Engineer: An arginine stands among acidic residues on a helix of our target, Pseudomonas TolA, facing a nanobody binder.

The target sequence is: MEAARKSTEEKKAQALADLLSDTPQRQQALADEQGDEVAGSFDDLIRARAAEGWARPPSARKNMTVVLQIGMLPDGTVTSVTVAKSSGDGPFDSSAVAAVKNIGRLTEMQGMKPSDFNPYRSFKMTFTPEDLAL

The starting nanobody is: EVQLVESGGGLVKPGGSLRLSCAASGFMFEYAIMAWFRQAPGKEREFVSKITFRGSTEYADSVKGRFTISRDNAKNSLYLQMNSLRAEDTAVYYCAREPGLRDGYRYIWGQGTLVTVSS

This is the structural model for those sequences.
Amino acid sequence: MEAARKSTEEKKAQALADLLSDTPQRQQALADEQGDEVAGSFDDLIRARAAEGWARPPSARKNMTVVLQIGMLPDGTVTSVTVAKSSGDGPFDSSAVAAVKNIGRLTEMQGMKPSDFNPYRSFKMTFTPEDLAL
Amino acid sequence: EVQLVESGGGLVKPGGSLRLSCAASGFMFEYAIMAWFRQAPGKEREFVSKITFRGSTEYADSVKGRFTISRDNAKNSLYLQMNSLRAEDTAVYYCAREPGLRDGYRYIWGQGTLVTVSS
Repeated sequence: MEAARKSTEEKKAQALADLLSDTPQRQQALADEQGDEVAGSFDDLIRARAAEGWARPPSARKNMTVVLQIGMLPDGTVTSVTVAKSSGDGPFDSSAVAAVKNIGRLTEMQGMKPSDFNPYRSFKMTFTPEDLAL
Repeated sequence: EVQLVESGGGLVKPGGSLRLSCAASGFMFEYAIMAWFRQAPGKEREFVSKITFRGSTEYADSVKGRFTISRDNAKNSLYLQMNSLRAEDTAVYYCAREPGLRDGYRYIWGQGTLVTVSS
């Protein structure tokens, strides 16, 4: 009886250990940077600053998605913001554009190596009302 | 190098409590949206909770009122306080950084910490 229960517990432990060993993609999450991009720290900053300046329009609804094309200079200045893919709702699209434009300048980006900055010269960023409400 | 390292998992009886920790490095933690996910054997990974850079929180319905997510930006650490644990909470728990909004981004995952809720 005791040996059978130990065997059952060992099988459970082995199944959970197999689950952990079957996560090489989780272990590779630390290497998922691809080696050629900053880990997205400035992406997080851009999202945070846009959210700080966002004014929710009455028409904004869950699951709306707008893609913006954003241009920046090495000093962190936002130079251009245009709609690359509309959400289907003009007021929401316009509010997202305004939120990103209102960032103005991200002084935290000053002093970046040119290779780390280059992806931000012209890039796309996807927004939902939920991203901006945060 | 971006790293997320979970700790605090273990064996606990039903009704018990555990506190999970996630130590983060290699990115600007204070601006990140951070989350916990879990995966039980043979199941798909599922959302547990997330916390925004402003501190707003969201929880899966199955854990509301029992789990509390928190962050300490000074320590670059994410936490999950798990109370009133049930057998169905048994899973590997993963710390995650929500992807940036640029094209081609993915979640960044830790390696996971095992939580077993059993008599």

Analyst: That is target R47, touched by binder I33, E98 and L101. Numbering is sequential along each chain, not by an antibody scheme. All structures and binding changes here are computed, not measured. Each step modifies the template, the best design so far. Replacements are always in the binder, and their contact partners always in the target.

Engineer: What do R97K and Y107W do in CDR3?

Analyst: Predicted affinity is essentially unchanged, so the template stays. K97 forms a salt bridge with target D44, which arginine only grazed. W107 brushes K12 and L16, where tyrosine had no lasting partner.

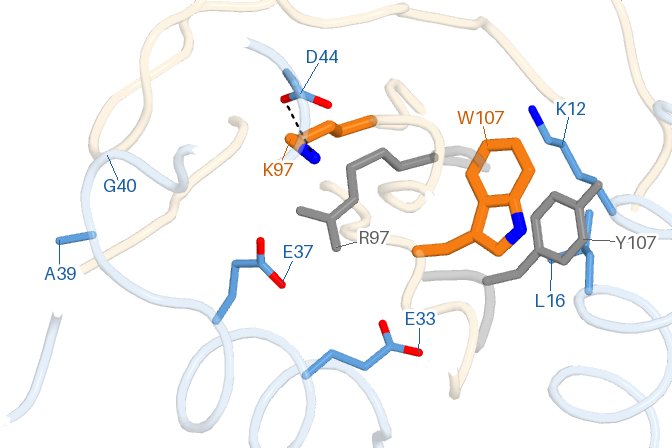
R97K and Y107W near target D44, K12 and L16, with old side chains gray, new ones orange and target residues blue. The close-ups each come from a single predicted structure, whose polar contacts are dashed; only those that persist from model to model count as bonds in the text.

Engineer: And R97K with I33Y and Y105R?

Analyst: The calculation favors this set, which becomes the template. In CDR1, Y33 keeps isoleucine's contact with R47 and also reaches D131, hydrogen bonding to its backbone. K97 pairs with D44, while R105 gives up tyrosine's contacts with G40 and D43. No single replacement can take the credit.

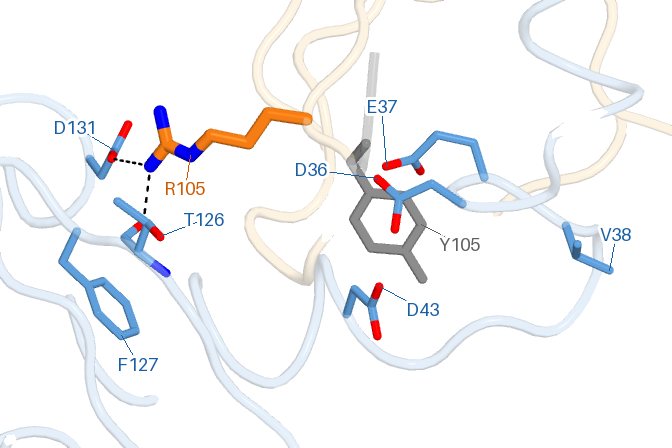
Y105R with target D36, E37, V38 and D43.

Engineer: What about F53H in CDR2 with D103P in CDR3?

Analyst: Predicted affinity increases, and both are kept. H53 retains A48 but loses phenylalanine's contacts with A51 and L134. P103 rests against K124, which aspartate hardly reached. Proline may steady the loop, though this step cannot separate the two effects.

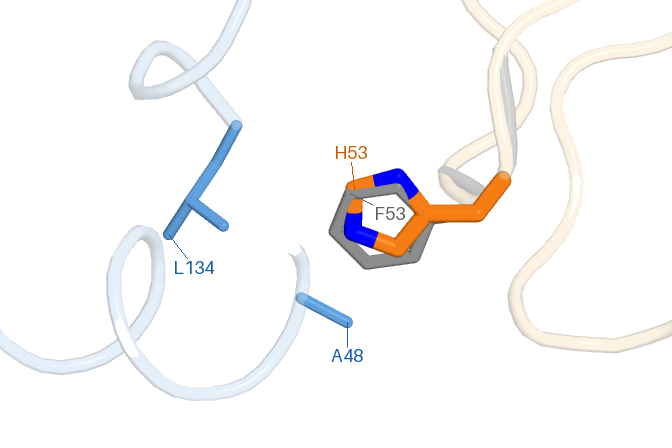
F53H with target A48 and L134, the old binder overlaid on the new pose.

Engineer: How does S56G fare in CDR2?

Analyst: It is predicted to stabilize the complex and joins the template. Serine only skimmed the target's terminal L134, whereas glycine makes a backbone-to-backbone hydrogen bond with it. Binder Y33 and T52 also gain contacts with target A133. Glycine's flexibility probably lets the backbones meet.

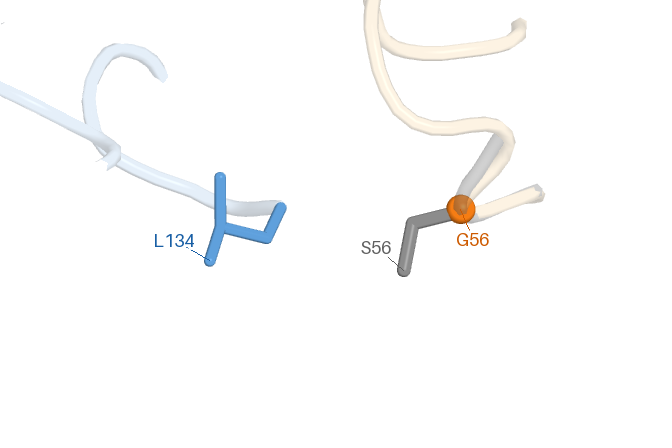
S56G with target L134, the old binder overlaid on the new pose.

Engineer: What happens with P103V and R105Y?

Analyst: The modelled interaction gets much weaker, so neither is kept. V103 bonds to the backbone of K124, which proline only grazes in this template. However, R105 by now has a salt bridge with D43, which tyrosine trades for packing against E37 and V38. Losing either the charge or proline's rigidity could matter.

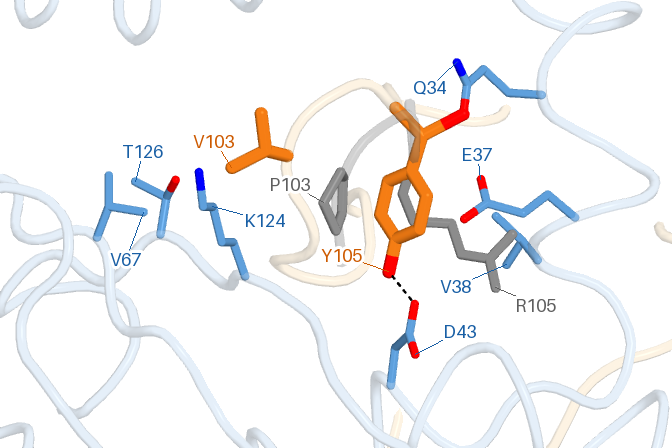
R105Y and P103V with target E37, V38, D43 and K124, the old binder overlaid on the new pose.

Engineer: And A32Q in CDR1 with P99H in CDR3?

Analyst: They are strongly disfavored by the calculation and are dropped. A32 lightly touched D44 and R47, and P99 had no consistent partner. The variant cannot be placed reliably, so contacts cannot explain the loss.

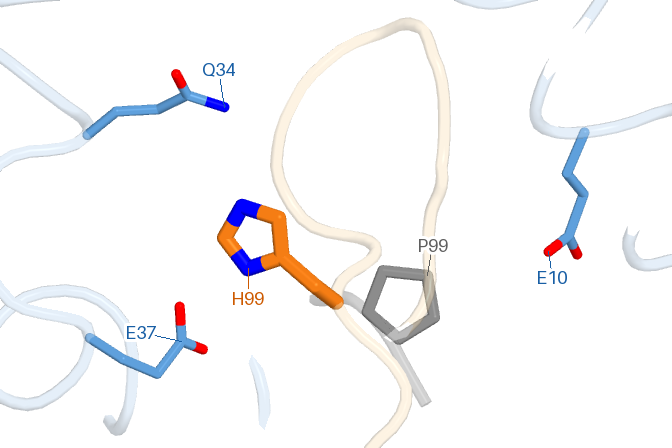
P99H with target E10, Q34 and E37, the variant overlaid on the earlier pose.

Engineer: What does E98I do in CDR3?

Analyst: It is predicted to be harmless but no help, so E98 stays. Isoleucine removes a negative charge near D131 and just brushes D44. Binder K97 loses a salt bridge with target E37, perhaps offsetting that relief.

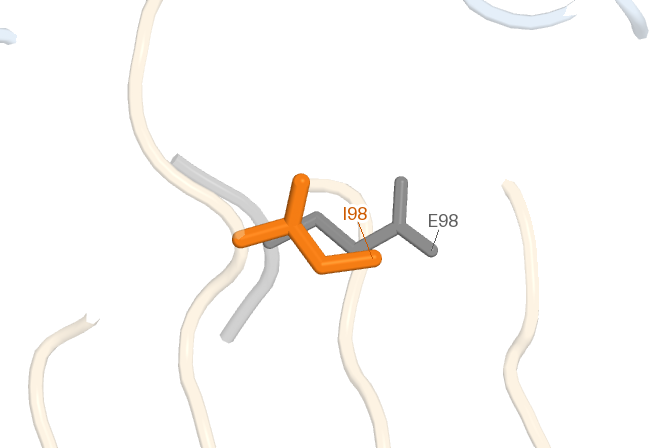
E98I, with no target residue close enough to draw.

Engineer: How about Y33I, G56N and R105Y together?

Analyst: Predicted affinity decreases sharply, and the template stands. I33 touches R47 and L134 but lacks tyrosine's hydrogen bonds to R47, D131 and A133. N56 loses the backbone bond with L134, and Y105 lies against G40 and D43 without a salt bridge. These polar losses plausibly add up.

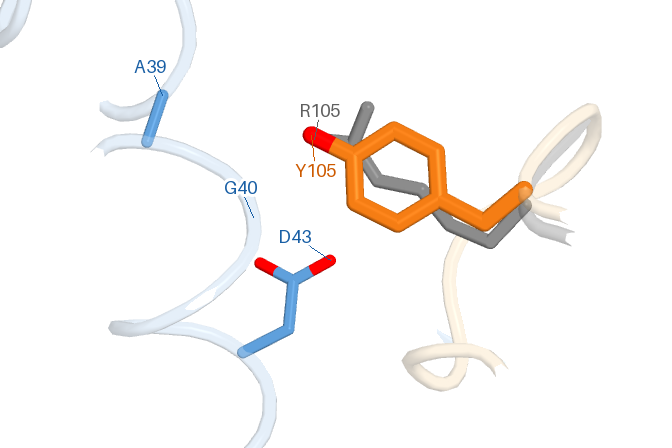
R105Y with target A39, G40 and D43, the old binder overlaid on the new pose.

Engineer: And L101V with R105L, both in CDR3?

Analyst: This pair is predicted to be harmful and is set aside. The shorter valine keeps the backbone bond with target strand residue T126 but stops packing against T126 and D131. L105 touches D36 and D43 with no charge to complement them. Either could be responsible.

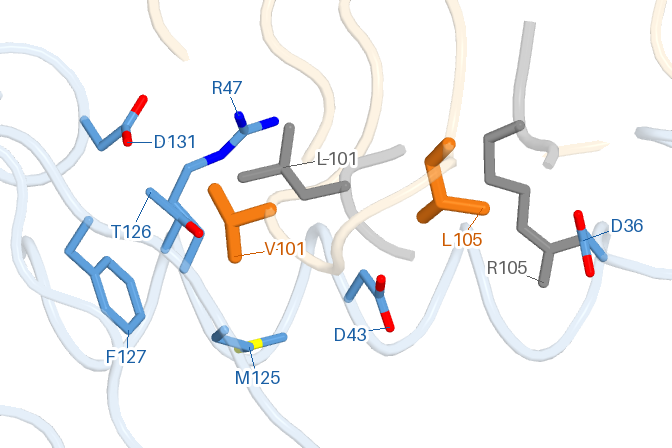
L101V and R105L with target D36, D43, R47, T126 and D131.

Engineer: What does P103L do alone?

Analyst: It is predicted to destabilize the complex greatly, so proline stays. Leucine packs more fully against K124, but the pose shifts: binder Y31 loses its backbone hydrogen bond to R47, and T52 leaves A133. This suggests that proline's value lies in shaping the loop.

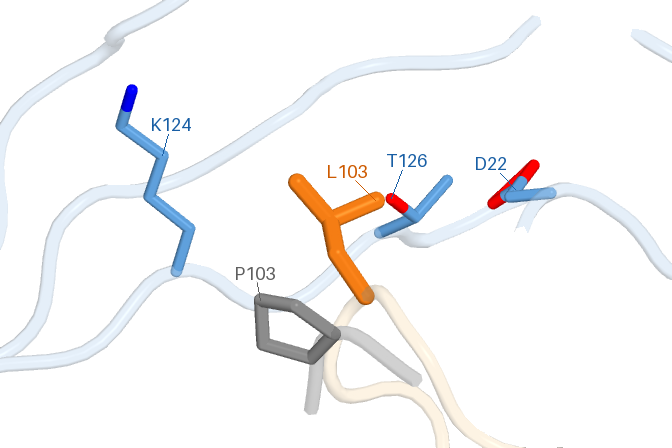
P103L with target D22, K124 and T126, the old binder overlaid on the new pose.

Engineer: And A32W?

Analyst: The calculation strongly disfavors it, and alanine remains. No dependable binding arrangement emerges. Alanine just reaches D44 and R47 on the target helix, so there may be little room, which would also fit the step containing glutamine.

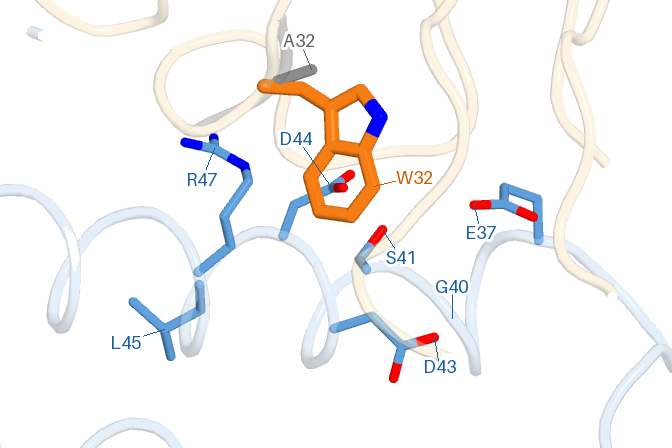
A32W with target D43, D44, L45 and R47, the variant overlaid on the earlier pose.

Engineer: What comes of R54K in CDR2?

Analyst: The modelled interaction gets stronger, and K54 enters the template. Lysine keeps the L134 contact and lies against target E52 without arginine's salt bridge, while binder R105 gains packing against D36. The local contacts do not explain the gain.

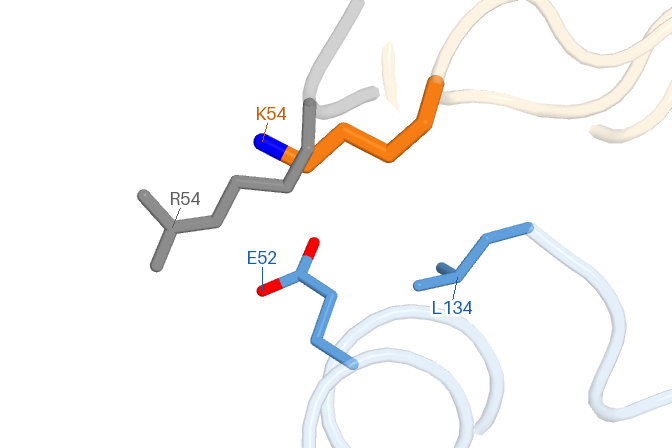
R54K with target E52 and L134.

Engineer: How do M28V, K97H and R105K fare?

Analyst: Predicted affinity decreases steeply, and none is retained. In the template, CDR1's M28 touches F42, K97 pairs with D44, and R105 now pairs with D36, E37 and D43. The variant has no trustworthy placement, leaving the cause unresolved.

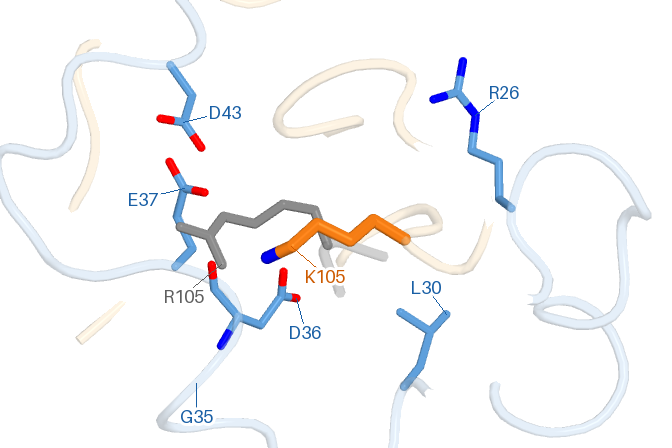
R105K with target D36, E37 and D43, the variant overlaid on the earlier pose.

Engineer: What about R102L in CDR3?

Analyst: It is predicted to be very harmful, so arginine stays. Leucine still touches D43, Y120, F123 and M125, but a backbone hydrogen bond replaces the D43 salt bridge. Binder Y33 also loses its hydrogen bond to R47. Packing apparently cannot substitute for charge here.

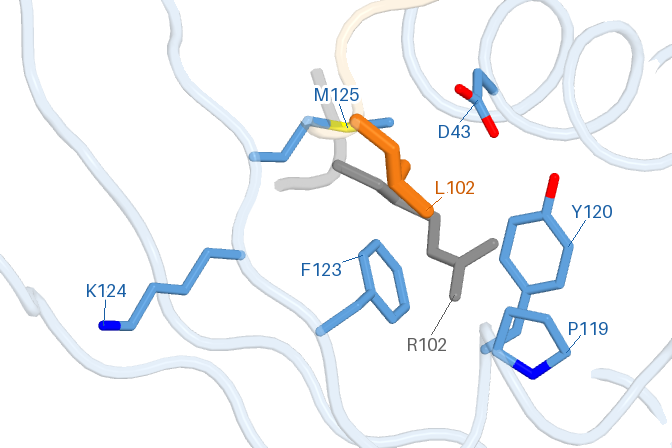
R102L with target D43, Y120, F123 and M125.

Engineer: And K97Y?

Analyst: The modelled interaction gets far weaker, so lysine is kept. Tyrosine touches and hydrogen bonds to D44 but cannot form the salt bridge, and binder Y33 loses its bonds to R47 and A133. Since arginine and lysine fared similarly in the first step, positive charge seems to suit this position.

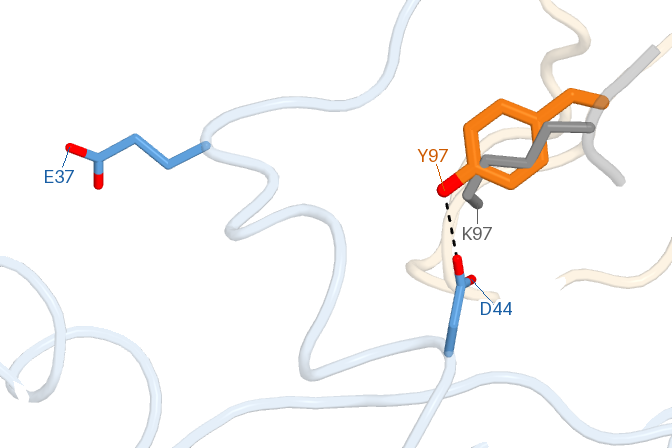
K97Y with target E37 and D44.

Engineer: What does R105K do by itself?

Analyst: Predicted affinity holds about level, and the template keeps arginine. Lysine merely rests against E37, without the salt bridges to D36, E37 and D43 or the bonds to the G35 and D36 backbone. Those particular links therefore appear dispensable.

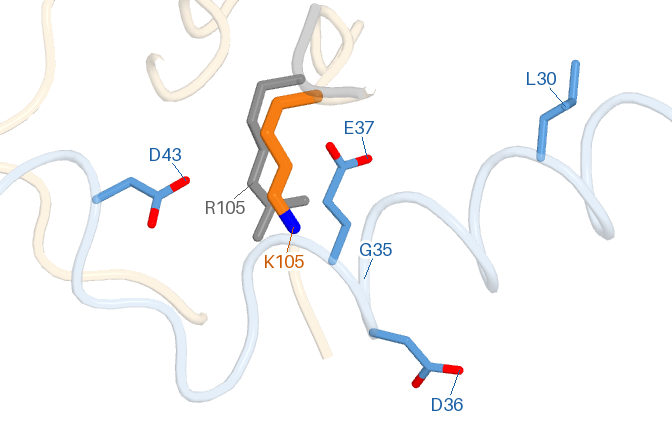
R105K with target G35, D36, E37 and D43.

Engineer: And R105E?

Analyst: It is predicted to destabilize the complex and is discarded. Glutamate loses the same salt bridges and also puts a negative charge beside D43. Given that lysine is tolerated, repulsion from this acidic patch is a likely cause.

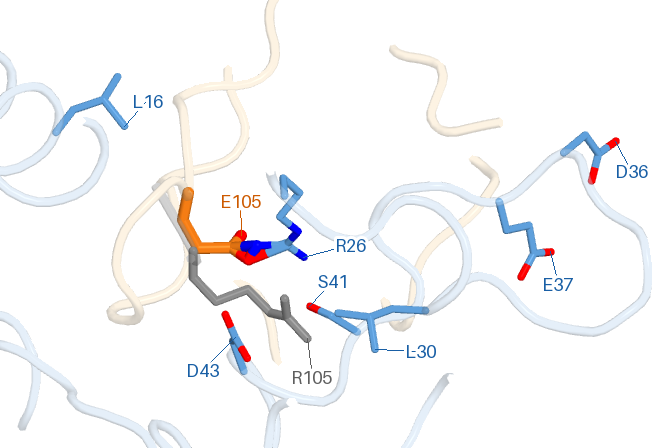
R105E with target D36, E37 and D43.

Engineer: What of Y31M in CDR1 with P103K?

Analyst: The calculation disfavors them, so the template is unchanged. M31 preserves packing against target D44, L45 and A48 but loses the backbone bond to R47. K103 only grazes D36 and K124, whereas proline sat against K124. Their separate costs are unknown.

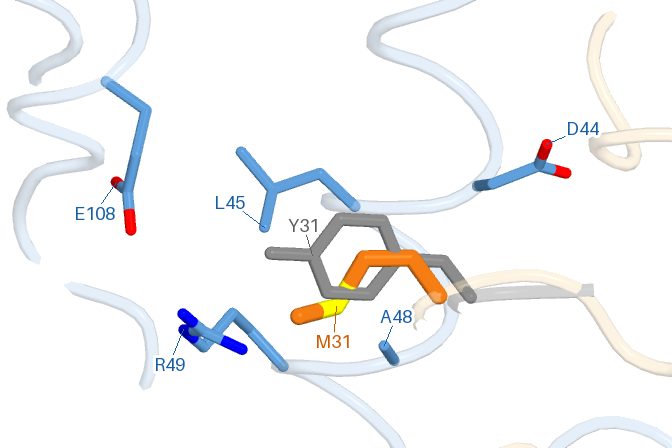
Y31M with target D44, L45 and A48.

Engineer: Which design comes out best overall?

Analyst: The template carrying I33Y, F53H, R54K, S56G, R97K, D103P and Y105R. Its predicted affinity is far above the starting design's, and its interface is modelled with confidence.

Its sequence is: EVQLVESGGGLVKPGGSLRLSCAASGFMFEYAYMAWFRQAPGKEREFVSKITHKGGTEYADSVKGRFTISRDNAKNSLYLQMNSLRAEDTAVYYCAKEPGLRPGRRYIWGQGTLVTVSS

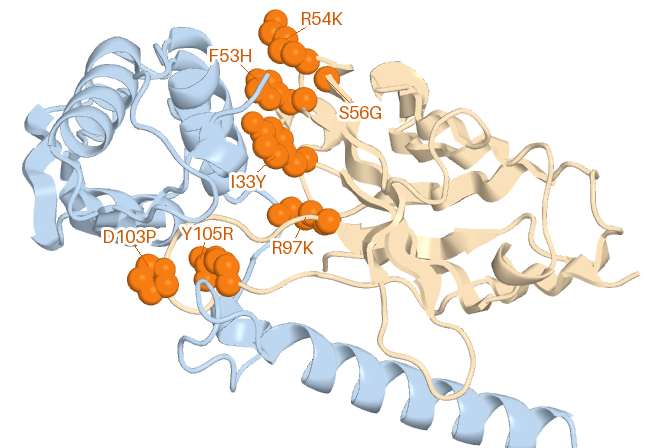
The whole final complex, with the target pale blue, the binder pale orange and side chains that differ from the start as orange spheres.

Engineer: So what does this target want from a binder?

Analyst: The predictions favor positive side chains facing its acidic residues: binder K97 at target D44, R102 at D43, and arginine or lysine at position 105. Around target R47, they favor designs with tyrosines at binder positions 31 and 33, plus leucine at 101 along the target strand, although those were only changed in combinations.

They also favor glycine at binder position 56 to meet the target's tail, lysine at 54, and proline at 103, probably for loop shape. They argue against bulk at 32, negative charge at 105, and giving up positive charge at 97 or 102, even when the new side chain still packs well.